Minibinder design against AP3-complex subunit beta-A-like

The target was AP3-complex subunit beta-A-like, from Pentapetalae.

Target sequence: MAGIRLHVIAPLVLVAAGKCARDPSVYVRKCADSVLPKLHDLRLEENTVGIEEIIGILLNDSSPCVVGAAAAAFSSVCPNNLSLVGRNYKRLREVLPDVEEWGKIVLIGILLRYVVARHGLVKESIMFSLHGTWNHRSEKDCSDTNSALDDNGNNRSL

Starting binder: GKLEELEEDREEFRFSIAIARRQIRENAGSPVQVRSLRHSLRQTQRELAEVEADMAAVRAALAN

Backbone model:
Amino acid sequence: MAGIRLHVIAPLVLVAAGKCARDPSVYVRKCADSVLPKLHDLRLEENTVGIEEIIGILLNDSSPCVVGAAAAAFSSVCPNNLSLVGRNYKRLREVLPDVEEWGKIVLIGILLRYVVARHGLVKESIMFSLHGTWNHRSEKDCSDTNSALDDNGNNRSL
Amino acid sequence: GKLEELEEDREEFRFSIAIARRQIRENAGSPVQVRSLRHSLRQTQRELAEVEADMAAVRAALAN
Repeated sequence: MAGIRLHVIAPLVLVAAGKCARDPSVYVRKCADSVLPKLHDLRLEENTVGIEEIIGILLNDSSPCVVGAAAAAFSSVCPNNLSLVGRNYKRLREVLPDVEEWGKIVLIGILLRYVVARHGLVKESIMFSLHGTWNHRSEKDCSDTNSALDDNGNNRSL
Repeated sequence: GKLEELEEDREEFRFSIAIARRQIRENAGSPVQVRSLRHSLRQTQRELAEVEADMAAVRAALAN
């Protein structure tokens, strides 16, 4: 197949991957995990958001087998999009013991990167609060903290 | 408030560090497989020390 047809086929494969990611079969959902890095390697900018959305779905899967494969896909495709990790964090911690050896190593690395990044946001908020409430003034309430620039509900932009 | 957030971060750091150390120990025969994890672990340990320093600073401010 000529390379000039990749941008025609890739959107169809992306739609199929999204359907597979929601399939009741664990095997089919794991197949979706393995397809996403291959789609990413085509470097088609228009597919990036869709690929990352499907990785987010698969990171939230109930099966440790699917989550382990999703962690590998995440590392290959969008390792810096830590918001996908943040919104799934507690679930990822809960499934971690049941993830297969390599997937477990990958996932632990992702979780370490996430806790460091999350603390960076907390540290910035604390430096701002301490600077604004330094010993010269009455203690302010936490309302300034609740308006922290990057905490806007679901998934922090890390 | 801020102290509670730092305490949550500290517990998450400790949890993640403990799991990473266990995984590295279990893969002692395959050091290449955990090389990247070991590097991340060292950075995370350094950041934990900063979390504890930040907690001390907040506690000092609250004792006022």

None of these binders was made or assayed; all structures and effects on binding are predictions.

1. E50W was computed to be strongly unfavorable, and the starting design remained the incumbent. In helix 2 of the binder, E50 had formed a salt bridge with target K123. The mutant could not be placed reliably on the target, so no new contacts explained the result, although the bulky tryptophan may have fitted poorly.

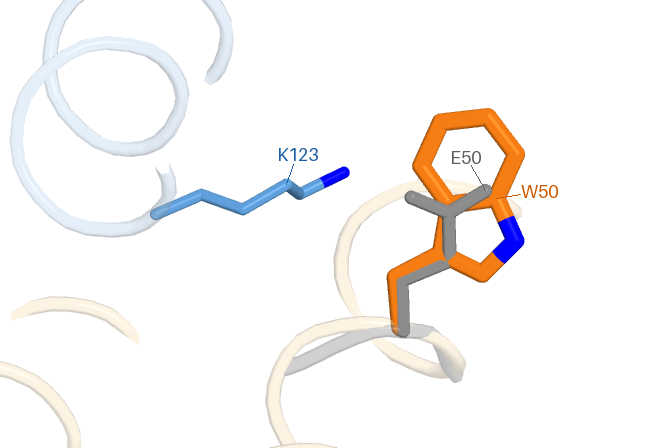
E50W near target K123, with the mutant laid onto the earlier pose, the old side chain gray, the new one orange and the target blue. Here and below, any dashes link polar atoms that lie close in one sampled model; only those that persist from model to model count as bonds in the text.

2. D9I with E50I was predicted to be advantageous, and this mutant became the incumbent. D9, in binder helix 1, had made a salt bridge to target R118 and a hydrogen bond to H119; isoleucine instead packed against both, plus V115 and V122. Binder position 50 exchanged its bridge to target K123 for packing on H119. Nonpolar contact apparently suited this patch better than charge pairing, but the pose also shifted, and neither replacement could be credited alone.

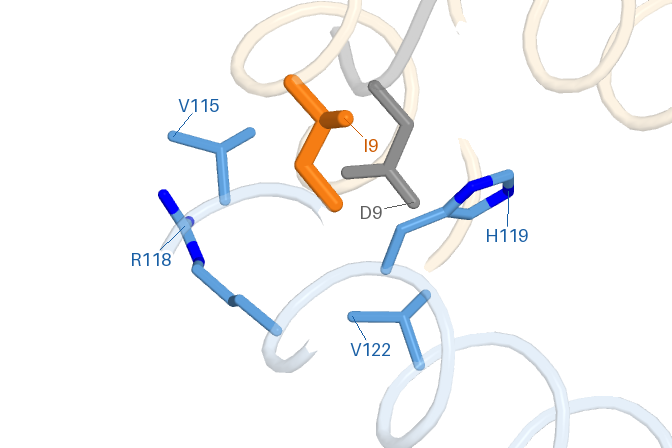
D9I among target V115, R118, H119 and V122.

3. The combination of E12D, L37D and Q43I was predicted to be tolerated, with no real gain, and was not kept. Binder D12 preserved the glutamate's hydrogen bond to target Y89 and salt bridge to R93, and added a bridge to R118. In helix 2, D37 gave up the leucine's contact with target I105, while I43 only grazed target L112, where glutamine had packed. Gains and losses may have cancelled.

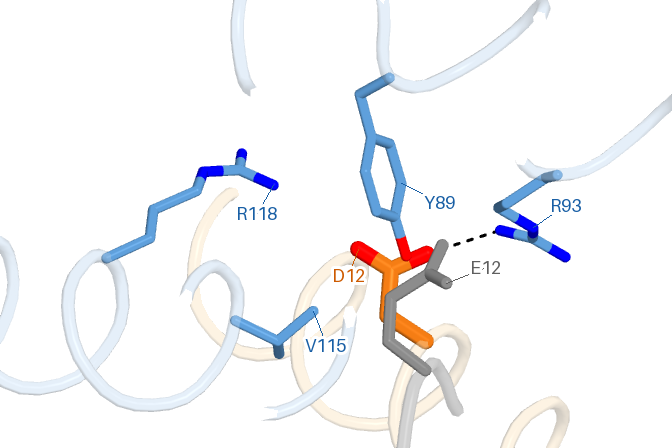
E12D with target Y89, R93, V115 and R118.

4. A mutant carrying K2L, Q23E and A57E was more likely to bind, by the model, and took over as the incumbent. Near the binder's N-terminus, L2 packed on target S125 and I126, giving up the lysine's hydrogen bond to S125. Binder E23 still lay against target K104 but now also formed a salt bridge with it. Binder E57 brushed target L130 and H131, where alanine had made no steady contact. The new charge pair was a plausible contributor, though it was not isolated.

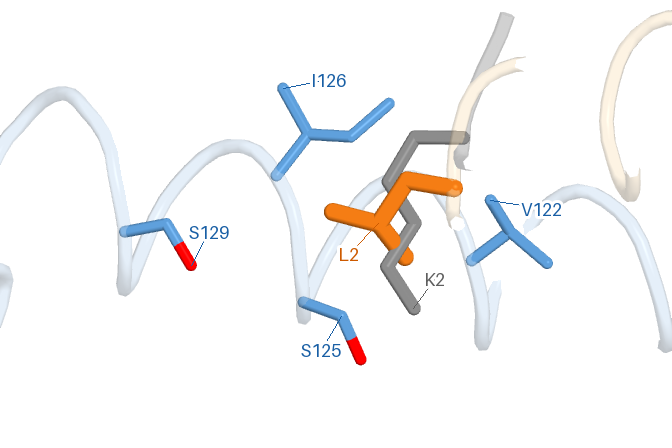
K2L beside target V122, S125, I126 and S129.

5. S16I was computed to be favorable and was carried forward. The serine, midway along binder helix 1, had made no lasting contact, whereas isoleucine reached target L111 and L112. Neighboring binder F15 also gained packing on target L96. With only one replacement, the credit was clear, and the likely reason was that a larger, nonpolar side chain covered hydrophobic surface that serine had left unused.

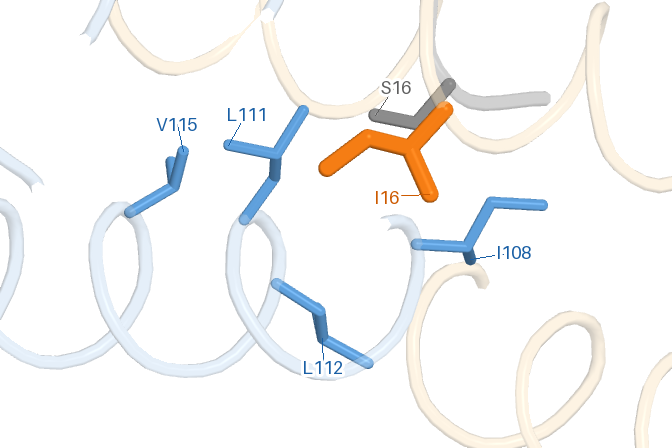
S16I facing target I108, L111, L112 and V115.

6. F15I and D54V together were predicted to be severely damaging, so the incumbent stayed. Binder F15 had spanned target R93 and L96, but isoleucine reached only R93. In helix 2, V54 packed on target M127 in place of the aspartate's hydrogen bond to H119. The pose moved, and binder E5 and L6 came away from target V122. Losing either the aromatic ring or the hydrogen bond could have unseated the binder.

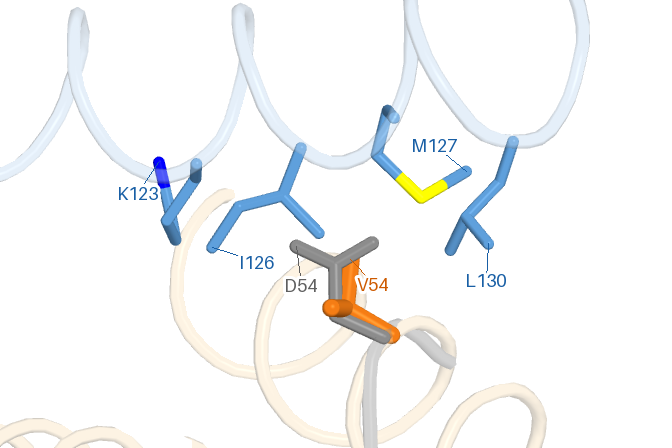
D54V near target K123, I126, M127 and L130, with the old binder laid onto the new pose.

7. E47M was computed to be neutral and was not adopted. Like the glutamate, methionine at this helix 2 position packed on target V116, and it extended to H119. However, binder I50 lost its own contact with H119, so the replacement may simply have changed which side chain covered the histidine.

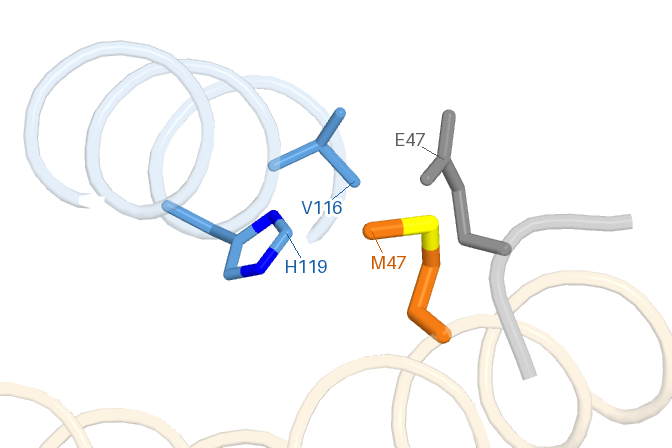
E47M next to target V116 and H119.

8. With L37E, the binder was about as likely to bind as the incumbent, by the model, and leucine was retained. Glutamate packed on target I105 as leucine had, presumably through its methylene groups, and binder S36 joined that contact. Taken with the earlier aspartate, this suggested that position 37 did not need a hydrophobic residue.

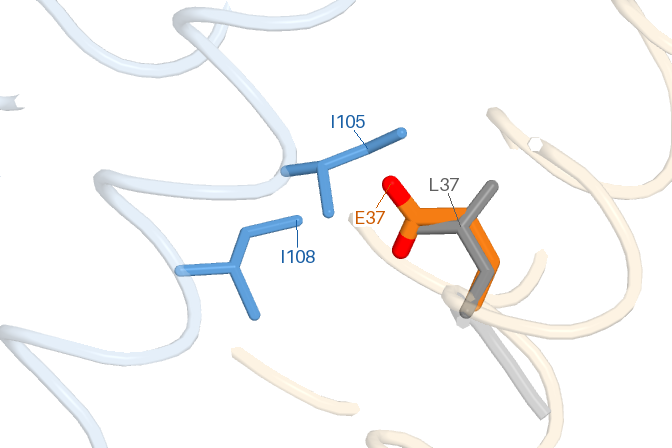
L37E alongside target I105 and I108.

9. Q33K was predicted to be tolerated but brought no advantage, leaving the incumbent in place. Early in binder helix 2, Q33 had hydrogen-bonded to target E101 and packed on I105. Lysine kept the I105 contact and lay against W102, but formed no salt bridge with E101. The added packing may have offset the lost hydrogen bond.

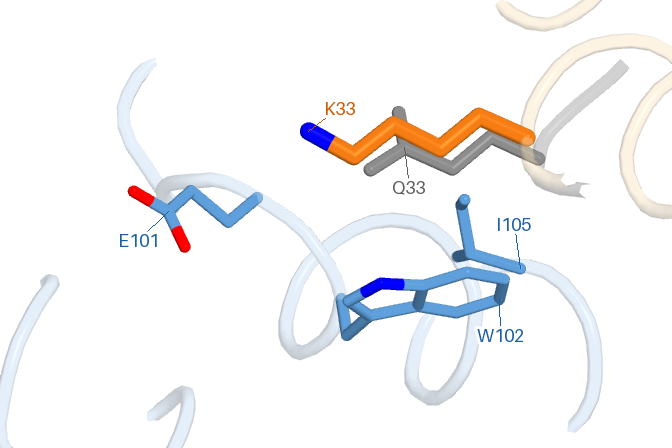
Q33K with target E101, W102 and I105.

10. The mutant combining E11Q, Q33L and D54Q was less likely to bind, by the model, and was dropped. Binder position 11 lost only a glancing contact with target R93. Binder L33 packed on target E101, W102 and I105 without the glutamine's hydrogen bond, while binder Q54 kept the hydrogen bond to target H119 and added packing on K123. These contacts did not readily explain the decline, though removing acidic groups near a basic target surface may have contributed.

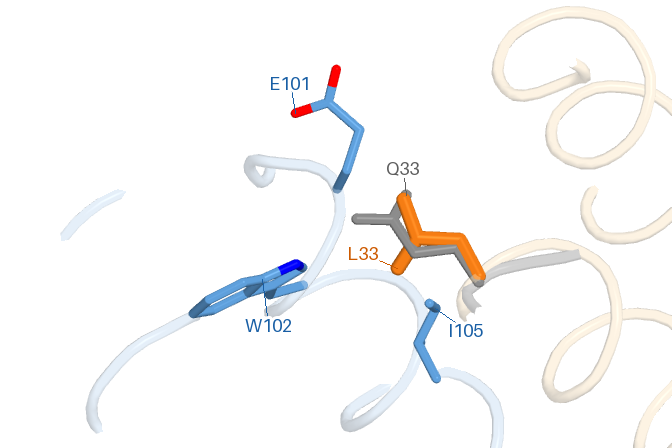
Q33L by target E101, W102 and I105, with the old binder laid onto the new pose.

11. I9D, F13L and F15N, all in binder helix 1, were computed to be highly unfavorable as a set and were discarded. D9 regained its salt bridge with target R118 but lacked the isoleucine's packing on V122. Binder F13 had covered target L112, V115 and V116, of which leucine held only V115. Binder N15 lost target L96 and scarcely reached R93, and binder I16 left target L112. The restored charge pair apparently could not make up for so much lost nonpolar contact.

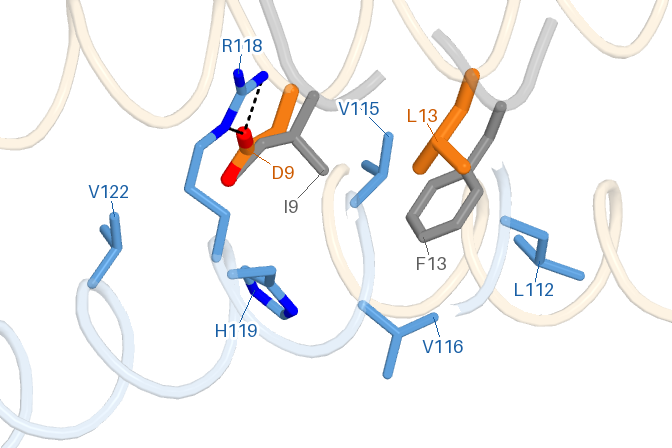
I9D and F13L opposite target L112, V115, V116, R118, H119 and V122.

12. Shortening two binder glutamates, with E23D and E47D, was predicted to be tolerated without benefit, and the incumbent was unchanged. D23 kept both the packing and the salt bridge with target K104. D47 only skimmed target L112 and V116, where glutamate had packed on V116. Nearby, binder I19 moved from target I108 to P97, and binder R22 hydrogen-bonded to the P97 backbone but came close to the like-charged K104. Neither shortened position seemed to need the longer acid.

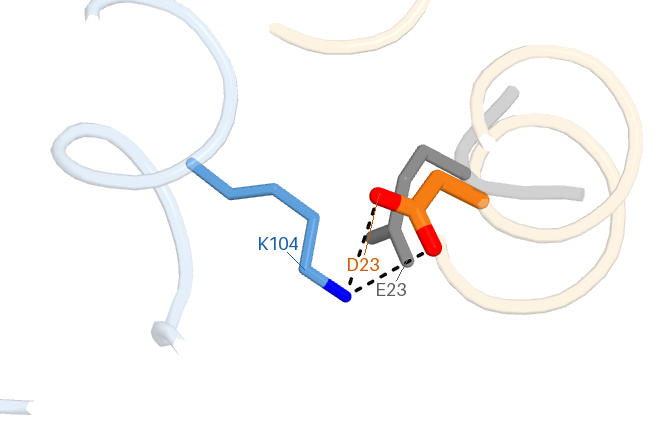
E23D beside target K104.

13. L2A left the binder neither more nor less likely to bind, by the model, and was not kept. Alanine still touched target I126 but no longer reached S125. This single replacement suggested that the leucine's bulk mattered little at the tip of binder helix 1, and that the earlier gain involving K2L had not depended on it.

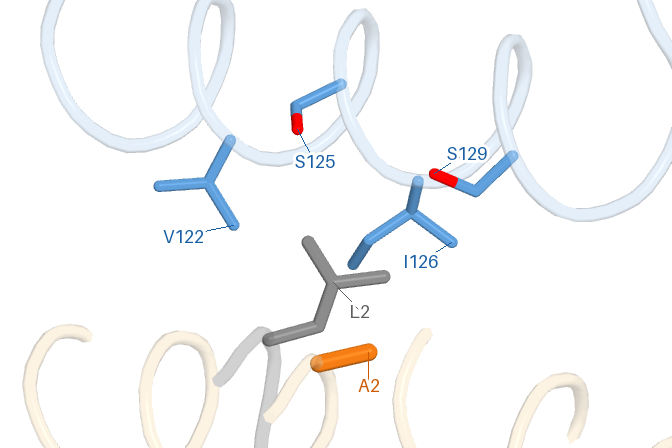
L2A near target V122, S125, I126 and S129.

14. L6I, E11K and E23F were jointly computed to be neutral, so none was carried forward. Binder I6 kept target I126 but lost V122, and binder K11 made no steady contact where glutamate had brushed target R93. Binder F23 exchanged the salt bridge with target K104 for broad packing across L96, P97, K104 and I108. An aromatic ring thus seemed a workable alternative to an acid there, although the other replacements may have masked its effect.

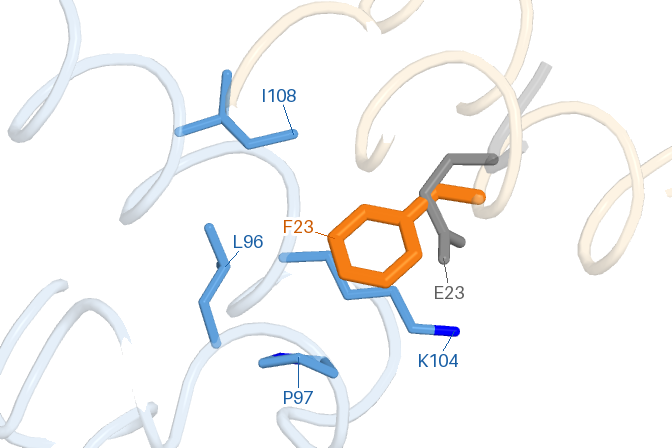
E23F with target L96, P97, K104 and I108.

15. L2D paired with E11G was predicted to be tolerated, and the incumbent held. Binder D2, like alanine before it, touched target I126 and lost S125. Glycine removed the faint contact between binder E11 and target R93. Even a charge at position 2 and a helix-weakening residue at position 11 made little difference, suggesting that both sites were peripheral.

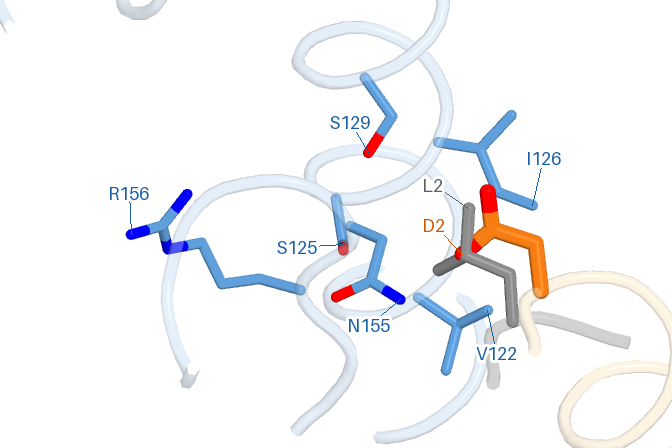
L2D amid target V122, S125, I126, S129, N155 and R156.

16. The replacements I9G, E12R and A61E were predicted to be damaging in combination and were rejected. Binder G9 lost the isoleucine's packing on target R118, H119 and V122, and barely reached V115. Binder R12 lost the hydrogen bond to target Y89 and the salt bridge to R93, and put a positive charge beside target R118. Binder E61 packed on target L130 as alanine had. The lost packing and the charge reversal were the likelier causes, but could not be separated.

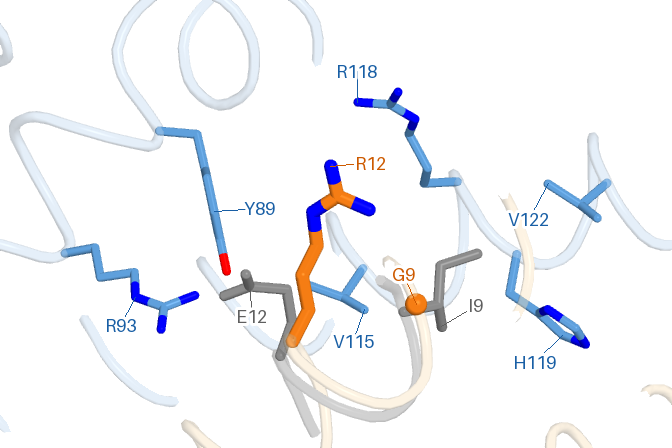
E12R and I9G facing target Y89, R93, V115, R118, H119 and V122.

17. Carrying I9E, F13L and F15V, the next mutant was far less likely to bind, by the model, and did not displace the incumbent. Binder E9 hydrogen-bonded to target H119 and packed against it, but lost R118 and V122. Binder L13 again held target V115 without L112 or V116, and binder V15 made no stable contact in place of the ring's packing on target R93 and L96. Leucine and valine, although hydrophobic, were probably too small to stand in for the phenylalanines.

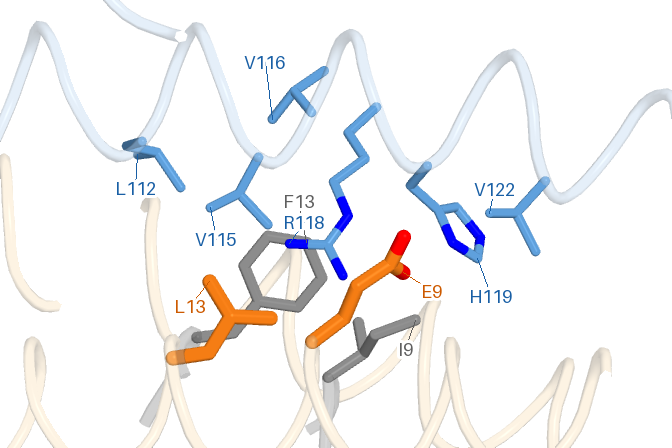
I9E and F13L with target L112, V115, V116, R118, H119 and V122.

18. F15M with T44N was computed to be very unfavorable and was set aside. Binder M15 retained target R93 but lost L96, while N44, in helix 2, packed on target L112 as threonine had. Binder I16 and I19 also lost their respective contacts with target L112 and I108. The flexible methionine may have failed to seat helix 1 as the ring did, although a cost from T44N could not be excluded.

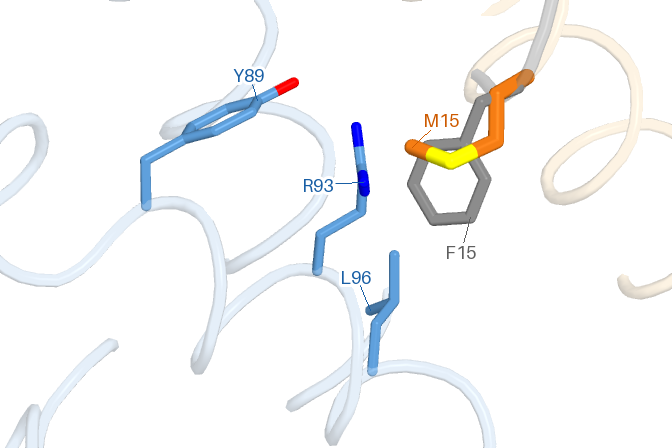
F15M close to target Y89, R93 and L96.

19. L2R and S40D were predicted to be tolerated, with no net gain, and were not adopted. Binder R2 only grazed target I126, where leucine had packed on both S125 and I126. In helix 2, D40 packed on target L112, whereas serine had lightly touched I108 and L112. Position 2 again appeared indifferent to side-chain chemistry.

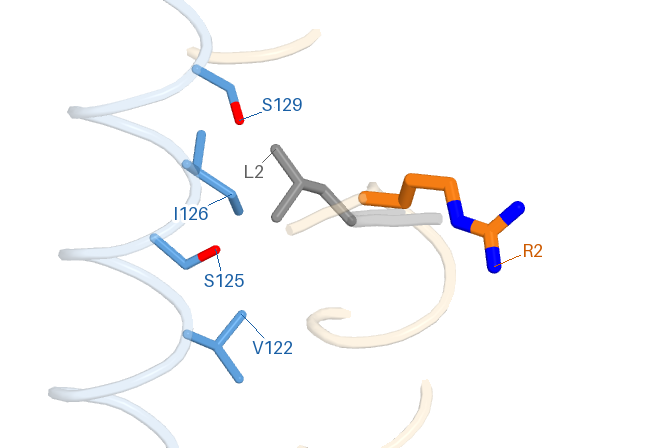
L2R by target V122, S125, I126 and S129.

The best design overall was the incumbent from mutant 5, which carried K2L, D9I, S16I, Q23E, E50I and A57E. It was far more likely to bind than the starting design, by the model, and its interface was predicted with confidence.

Final binder: GLLEELEEIREEFRFIIAIARREIRENAGSPVQVRSLRHSLRQTQRELAIVEADMAEVRAALAN

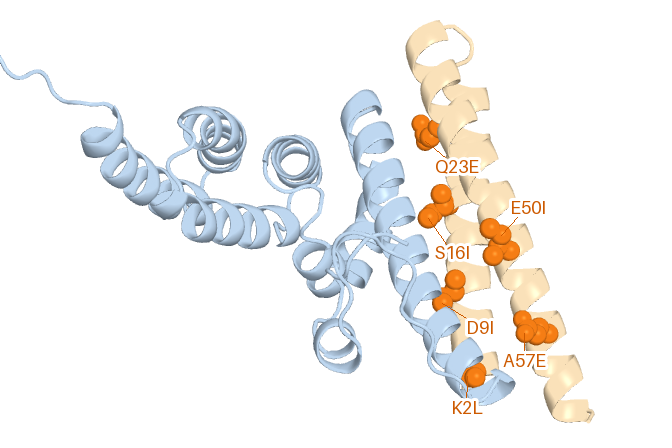
The final complex, with the target pale blue, the binder pale orange and side chains that differ from the start as orange spheres.

The predictions favored a binder whose helix 1 covered the target's nonpolar surface from L96 through L111, L112, V115 and V116 to V122. Isoleucine at binder position 16 had the most direct support, with isoleucine at 9 and phenylalanine at 13 and 15 completing that cover. Every mutant that gave up I9, F13 or F15 was computed to be unfavorable, strongly so whenever F15 was replaced, although each also carried other replacements.

Around this core, the favored design placed an acid at binder position 12 against target Y89 and R93, and an acid at 23 against target K104, where an aromatic ring also appeared acceptable. In helix 2, binder I50 packed on target H119 and binder D54 hydrogen-bonded to it; both mutants that replaced D54 fared worse, with the blame unresolved. Binder positions 2, 11, 37 and 47 accepted varied side chains. The predictions argued against tryptophan at 50 and, less directly, against glycine or an acid at 9, smaller or nonaromatic residues at 13 and 15, and a positive charge at 12, close to the target's arginines.